Nanobody mutations at the strand surface of a Streptomyces STAS domain protein

The site on this Streptomyces STAS domain-containing protein mixes aromatic and aliphatic side chains with charged ones, across strands and adjoining loops. A binder must cover the nonpolar surface without burying polar groups that lack partners. All structures and binding outcomes here are computed, not measured.

Target: MEWEFGITVRRYGPAVHVTLAGELDLDSRSALDDLHAACGEGIDVLLCDMCHLTFMDVTGLHRLIDLARSADERGITFFAYN

Starting nanobody: QVKLEESGGGLVQAGRSLRLSCAASEHAFNADVMGWFRQAPGKERESVAVIFTAVGVTSYADSVKGRFTISRDNAKKTLYLQMNSLKPEDTAVYYCAADNGYYGSPPSWGQGTQVTVSS

Predicted starting complex, target first:
Amino acid sequence: MEWEFGITVRRYGPAVHVTLAGELDLDSRSALDDLHAACGEGIDVLLCDMCHLTFMDVTGLHRLIDLARSADERGITFFAYN
Amino acid sequence: QVKLEESGGGLVQAGRSLRLSCAASEHAFNADVMGWFRQAPGKERESVAVIFTAVGVTSYADSVKGRFTISRDNAKKTLYLQMNSLKPEDTAVYYCAADNGYYGSPPSWGQGTQVTVSS
């Protein structure tokens, strides 16, 4: 059984701060789909804080990389840190 | 405990510059996000400039890009807003804020400092 994955999103004008918590894996991958809307309008910076992640597998990493590529293609500066 | 105190506001002619300072307690200064917000009469409070403290990344409202600069002095625990080429539209009460996004607590706010730009 995988832990429930959680995302907290805060907006500061054109900046979006996202905190990831729990396990990012195959079972939780769709939770990142909600970030797609947050990246879509008037956003310059997307910050992904991973200090509360307890686990991430290859599927989770691929979703983060896809998010980073999508942000880059839109001119959004993407940071991931923990 | 958590304290934020703004200074540097005042009356200034359009086209001139002003620097706001925000003295912060250590707890406030170590928040995930610090920033400047403003509220003009009859309008909602809006983000002006923010800095993400862990990575040093800054972001600005479109209306102030190229004119305003946010910065921090770590030794003095002070957040700054340099405001150049001021316009009457910049007239507002300016607030310093500190926010910890994950913990769910509301942002900490200063009392605000009035900036009035005359034409």

Numbering is sequential along each chain, not by antibody convention. Initially, binder CDR2 covers target Y12, A15, H17, L47, F79 and Y81, while binder D99 in CDR3 and framework K65 form salt bridges with target R10 and D44, respectively. Each round mutates the working design, the best so far. Mutated residues are always the binder's, and the residues they touch are the target's.

Round 1 makes S59L in CDR2, where serine grazes P14, A15 and V45, and G101N in CDR3, beside T8 and R10. Predicted affinity is greatly reduced. No reliable pose emerges; either larger side chain may crowd the target.

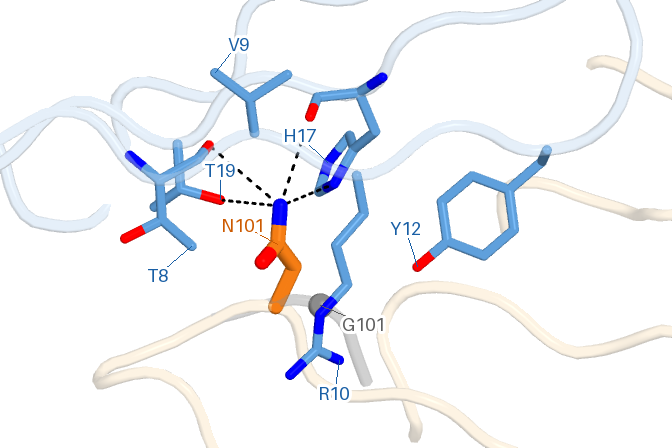
G101N near target T8 and R10, with the old side chain gray, the new orange and target residues blue. Throughout, dashed lines are the polar contacts of just the one model drawn; the text follows the consensus of the predictions, so the two can differ.

Round 2 combines V57L, D99S and Y102G. V57 rests on L47 and F79, D99 bonds to R10 and Y12, and Y102 covers T19, A21 and H52. With these mutations, the binder is expected to fall far behind the working design. Losing both a salt bridge and an aromatic ring is a plausible cause.

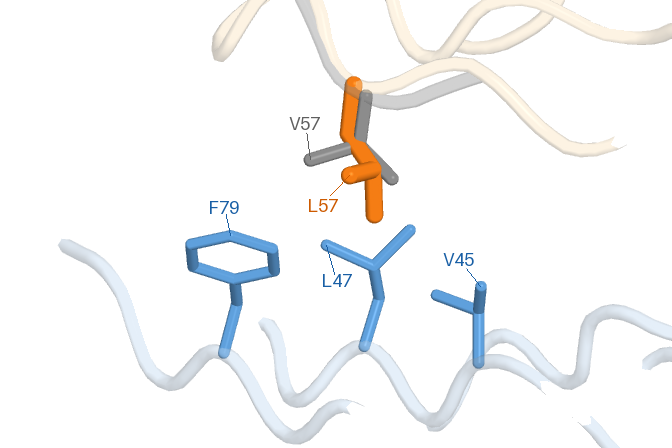
V57L near target V45, L47 and F79.

Round 3 makes S59G beside P14, Y102R at the H52 contact and G104D, where glycine brushes R10. The computed change in binding is a large decrease. Two new charges may be costly to accommodate, but the pose is too uncertain to tell.

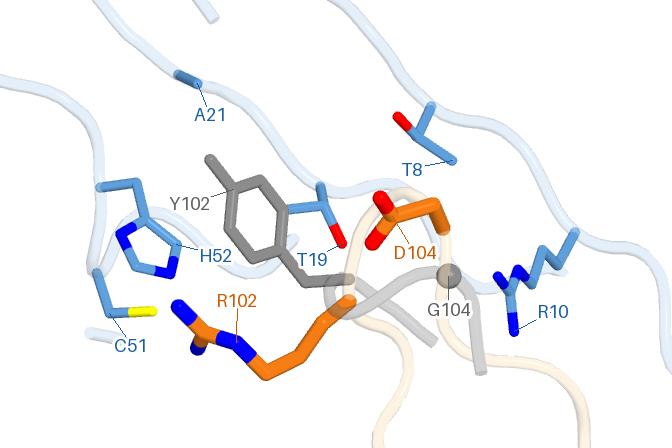
Y102R and G104D near target R10, T19 and H52.

Round 4 introduces V33K and D99E at Y12 contacts, V55M at a Y81 contact and Y102N beside H52. Modelled affinity moves sharply downward. Lysine may bury a charge where the CDR1 valine offered nonpolar packing, though its effect is not isolated.

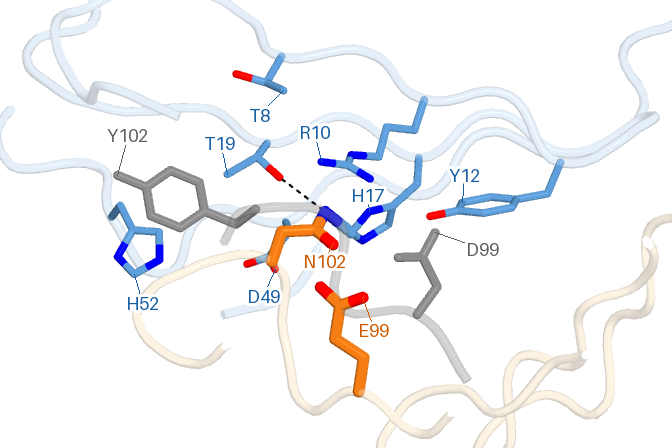
Y102N and D99E near target R10, Y12 and H52.

Round 5 combines F52Y with D99N and G101F, both near R10. F52 nestles among Y12, A15, H17 and L47. In predicted binding, this is a long step backward. The added hydroxyl may lack a partner, and asparagine cannot maintain the salt bridge.

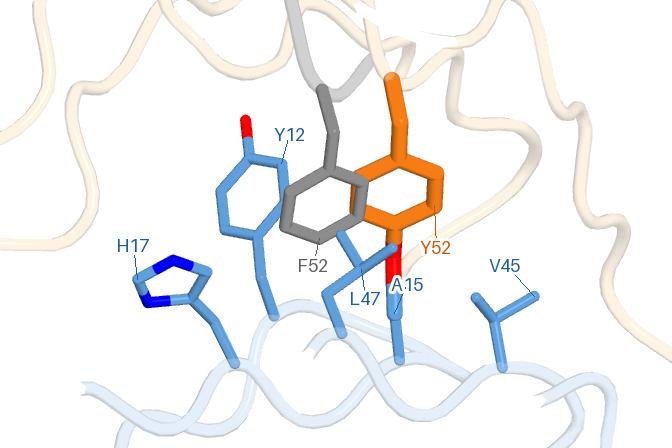
F52Y among target Y12, A15, H17 and L47.

Round 6 makes D32F, replacing an acid near the like-charged D49, and Y102P, removing the ring on T19, A21 and H52. Predicted affinity is essentially unchanged, and neither mutation is kept. F32 meets Y12 and H17, while P102 only grazes R10 and Y12. Binder S59 gains a hydrogen bond to the P14 backbone, but D99 loses its own to Y12, so gains and losses may cancel.

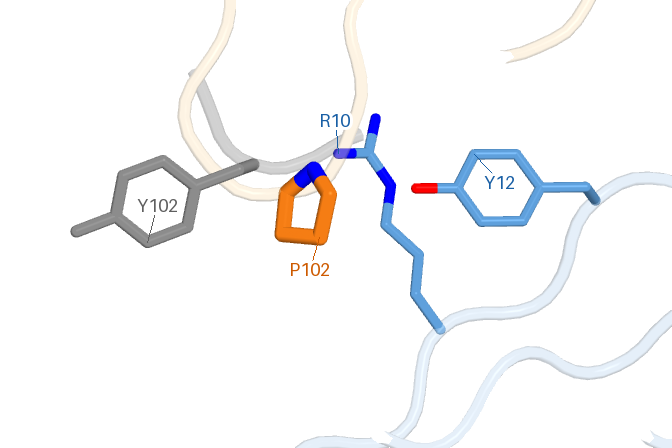
Y102P near target R10 and Y12, with the old binder laid onto the new pose.

Round 7 makes V57L over L47 and F79, S59N beside P14, and D99P and G104S near R10. This binder is predicted to underperform the working design by a wide margin. Proline removes the acid and may distort CDR3.

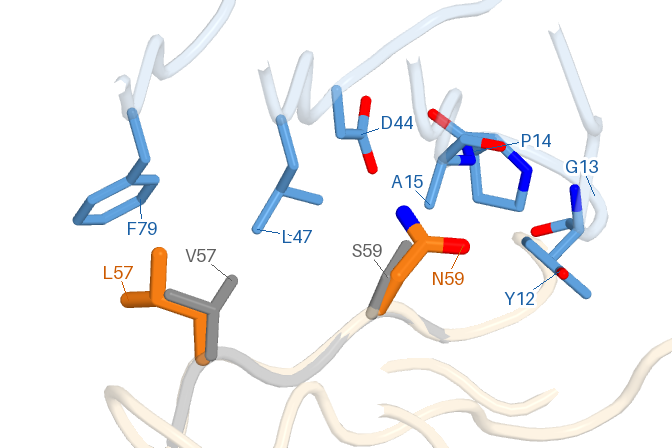
V57L and S59N near target P14, L47 and F79, overlaid on the earlier pose.

Round 8 pairs S59Y with G104W, replacing light contacts around P14 and R10, respectively. The result is a large decrease in computed binding. No dependable pose is found, perhaps because the rings need more room than these positions offer.

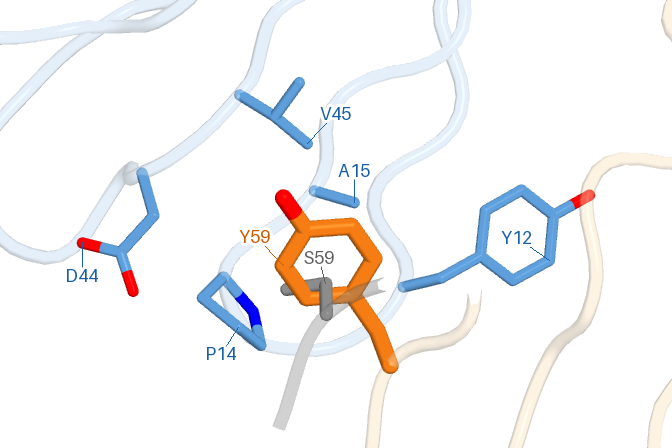
S59Y near target P14, A15, D44 and V45.

Round 9 makes V33R and F52Y at Y12 contacts, plus T58M at a position without steady contact. Predicted affinity moves downward, though less steeply than in earlier losses. Added bulk and polarity around Y12 may disturb packing.

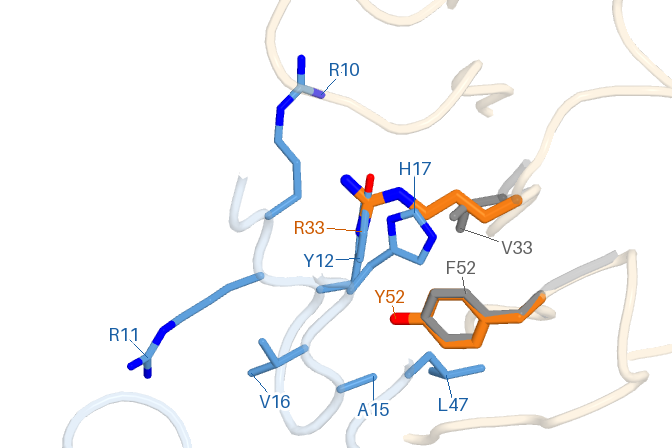
F52Y and V33R near target Y12 and H17, overlaid on the earlier pose.

Round 10 pairs S59A, where serine skims P14, A15 and V45, with P106F, where proline has no steady contact. In predicted binding, this is an improvement, and both mutations enter the working design. A59 sits against P14, A15, D44 and V45, and F106 against Y12. The binder's Y60 backbone gains a hydrogen bond to D44 and V55 reaches F79, although D99 loses its salt bridge. Closer nonpolar packing at either mutated position may outweigh that loss.

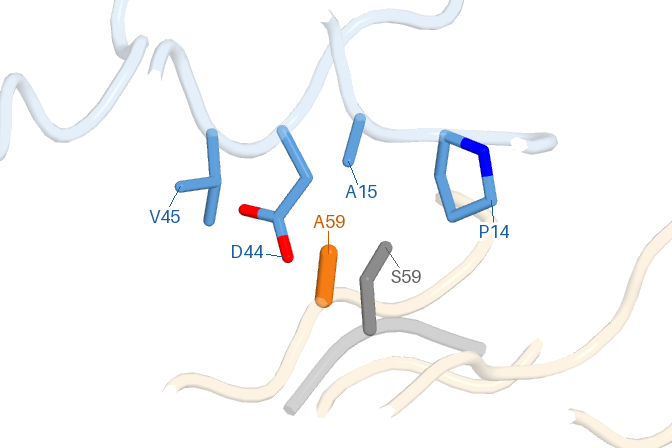
S59A near target P14, A15, D44 and V45.

Round 11 makes F52Y and D99V, changing two residues that lie against Y12. Modelled affinity is greatly reduced. Without a trustworthy pose, a poorly placed hydroxyl cannot be distinguished from an ill-fitting branched valine as the cause.

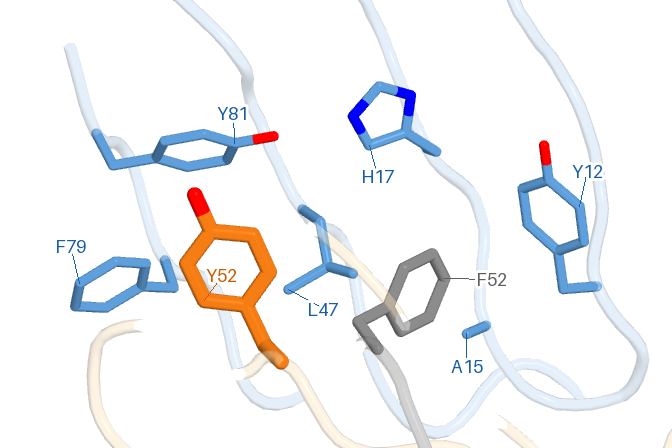
F52Y near target Y12, H17, L47 and F79.

Round 12 changes another pair of Y12 contacts with V33Y and D99N. The binder is expected to trail the working design substantially. Tyrosine may overfill the space beside Y12, which binder F106 now also flanks.

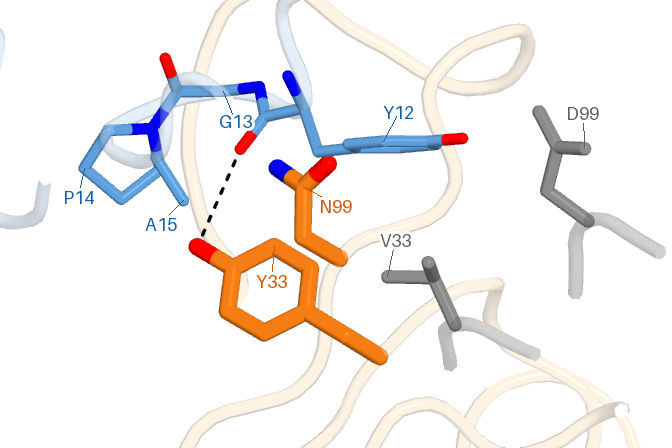
V33Y and D99N near target Y12, G13 and P14.

Round 13 makes F52Y and F106Y at Y12 contacts, and A59S against P14 and V45. Computed binding shows a large decrease. Each mutation adds just a hydroxyl, suggesting that at least one of these packed positions tolerates it poorly.

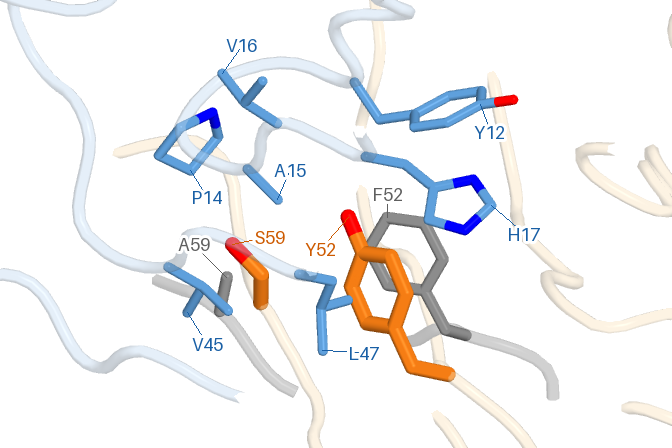
F52Y and A59S near target Y12, P14, A15 and V45.

Round 14 applies F52Y, V55K and V57M to residues covering L47, F79 and Y81, and Y103P to one brushing R10. Predicted affinity drops sharply. Lysine may suit this hydrophobic patch poorly, and proline may reshape CDR3.

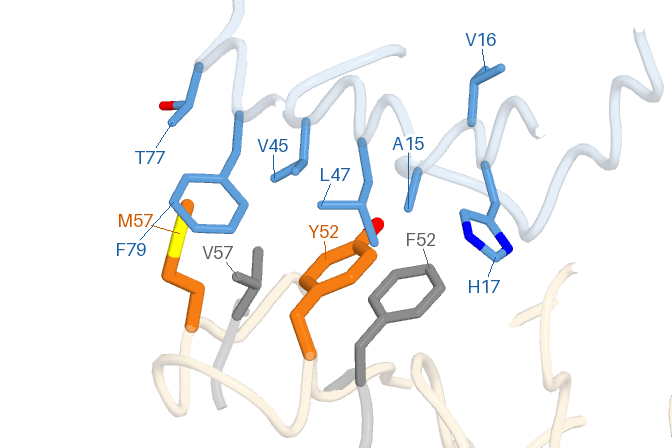
F52Y and V57M near target H17, L47 and F79.

Round 15 combines F52P and D99N at Y12, V55I at F79 and Y81, and A59V at P14 and V45. For modelled binding, this is a major step backward. Proline removes a central ring, and valine may exceed the space that alanine fits.

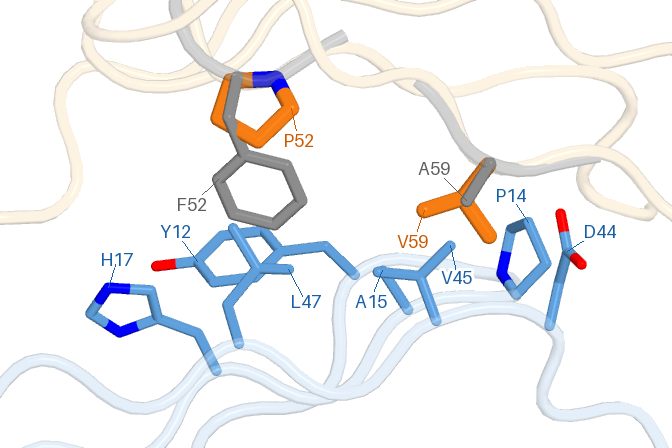
A59V and F52P near target Y12, P14 and V45, overlaid on the earlier pose.

Round 16 makes A54S, T58A, D99E and Y102F. A54 and Y102 now lack steady contacts, T58 grazes D44 and V45, and D99 leans on Y12. Predicted affinity is improved, and all four carry forward. E99 hydrogen-bonds to Y12, while F102 lies against Y12 and H17 and bonds to R10 through its backbone. S54 and A58 add no contacts, so the longer acid and repositioned ring are the likelier contributors. D99E also appeared in round 4, where its companions may have masked any benefit.

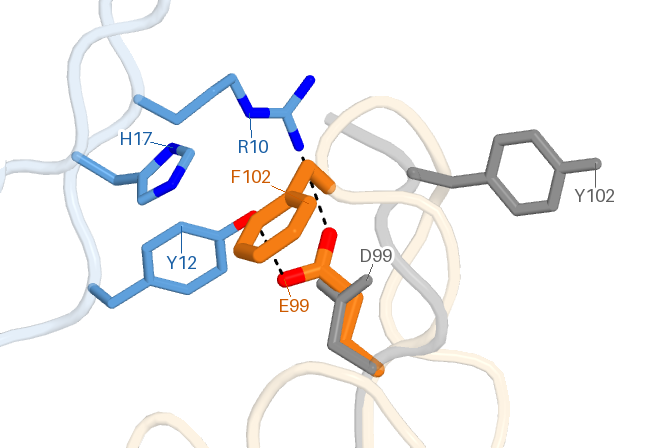
Y102F and D99E near target R10, Y12 and H17, with the old binder laid onto the new pose.

Round 17 makes Y103H, S105V and P107A in CDR3. Y103 brushes R10, and the others have no steady contact. This binder is predicted to outbind the working design and replaces it. The H103 backbone hydrogen-bonds to Y12, V105 touches Y12 lightly, and A107 remains unengaged. Because the new bond uses backbone, the gain may reflect loop shape more than histidine chemistry.

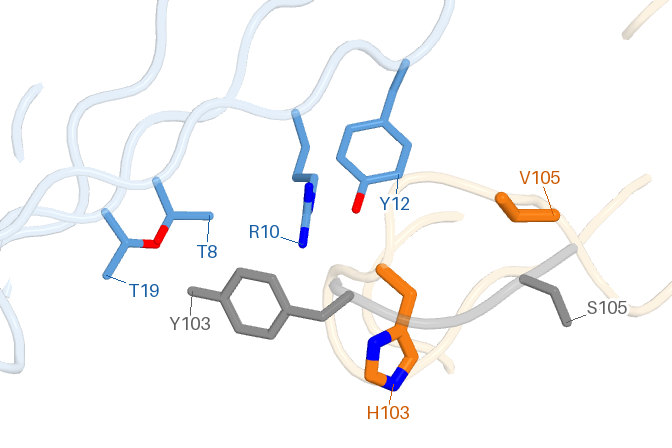
Y103H and S105V near target R10 and Y12.

Round 18 pairs A59Y, at the contact with P14, A15, D44 and V45, with F102H, at the ring on Y12 and H17. The computed change in binding is a large decrease. Tyrosine probably crowds position 59, consistent with round 8, and histidine may weaken nonpolar packing.

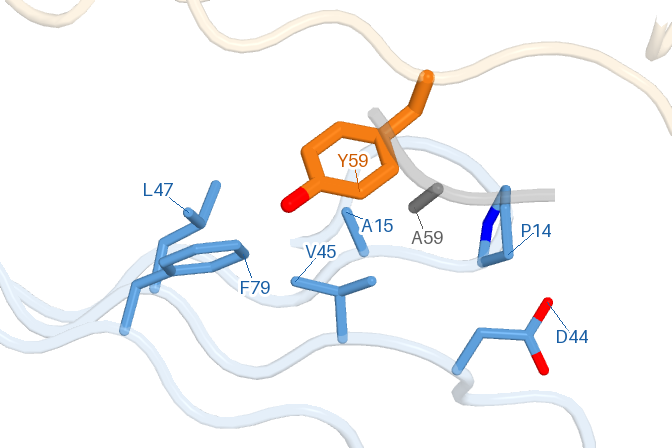
A59Y near target P14, A15, D44 and V45.

Round 19 makes V33R and F52Y at Y12 contacts, S54G where serine now grazes Y81, and V55I over F79 and Y81. Predicted affinity moves far downward. The pose is unresolved, but the pair shared with round 9 again suggests unwelcome bulk or polarity around Y12.

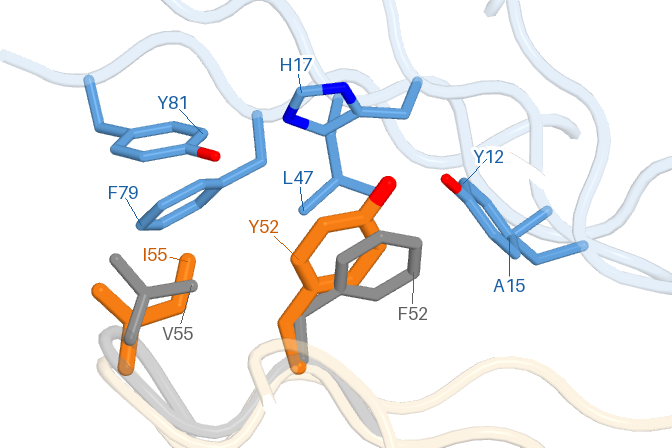
F52Y and V55I near target Y12, F79 and Y81, overlaid on the earlier pose.

The best design is that of round 17, carrying A54S, T58A, S59A, D99E, Y102F, Y103H, S105V, P106F and P107A. Its interface is confidently modelled, and it is predicted to bind far better than the starting nanobody.

Final sequence: QVKLEESGGGLVQAGRSLRLSCAASEHAFNADVMGWFRQAPGKERESVAVIFTSVGVAAYADSVKGRFTISRDNAKKTLYLQMNSLKPEDTAVYYCAAENGFHGVFASWGQGTQVTVSS

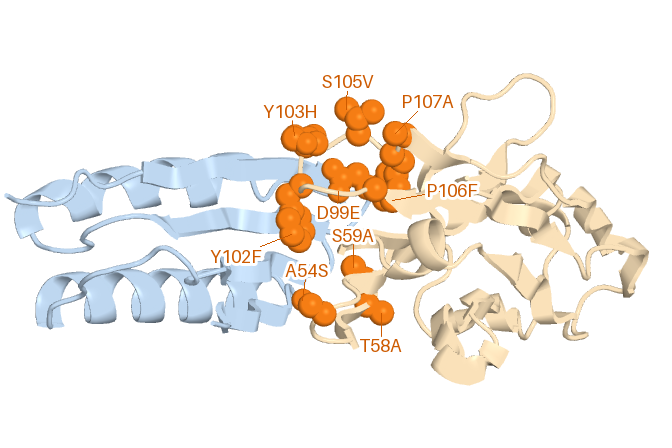
The final complex, with the target pale blue, the binder pale orange and mutated side chains as orange spheres.

The predictions favor a binder that surrounds target Y12. Binder V33, F52, F102 and F106 supply nonpolar packing, while E99 and the backbones of H103 and G104 supply hydrogen bonds. Binder V55 and V57 cover the hydrophobic patch of target L47, F79 and Y81. A small alanine at binder position 59 fits against target P14, A15 and V45, with binder K65 and the Y60 backbone holding target D44.

The predictions disfavor large or charged residues at binder position 33, anything larger than alanine at 59, and replacement of F52, even by tyrosine. Every variant that changes V55 or V57, or removes the acid at 99, also loses predicted affinity. Because no mutation was tried alone, these preferences are inferences from combinations.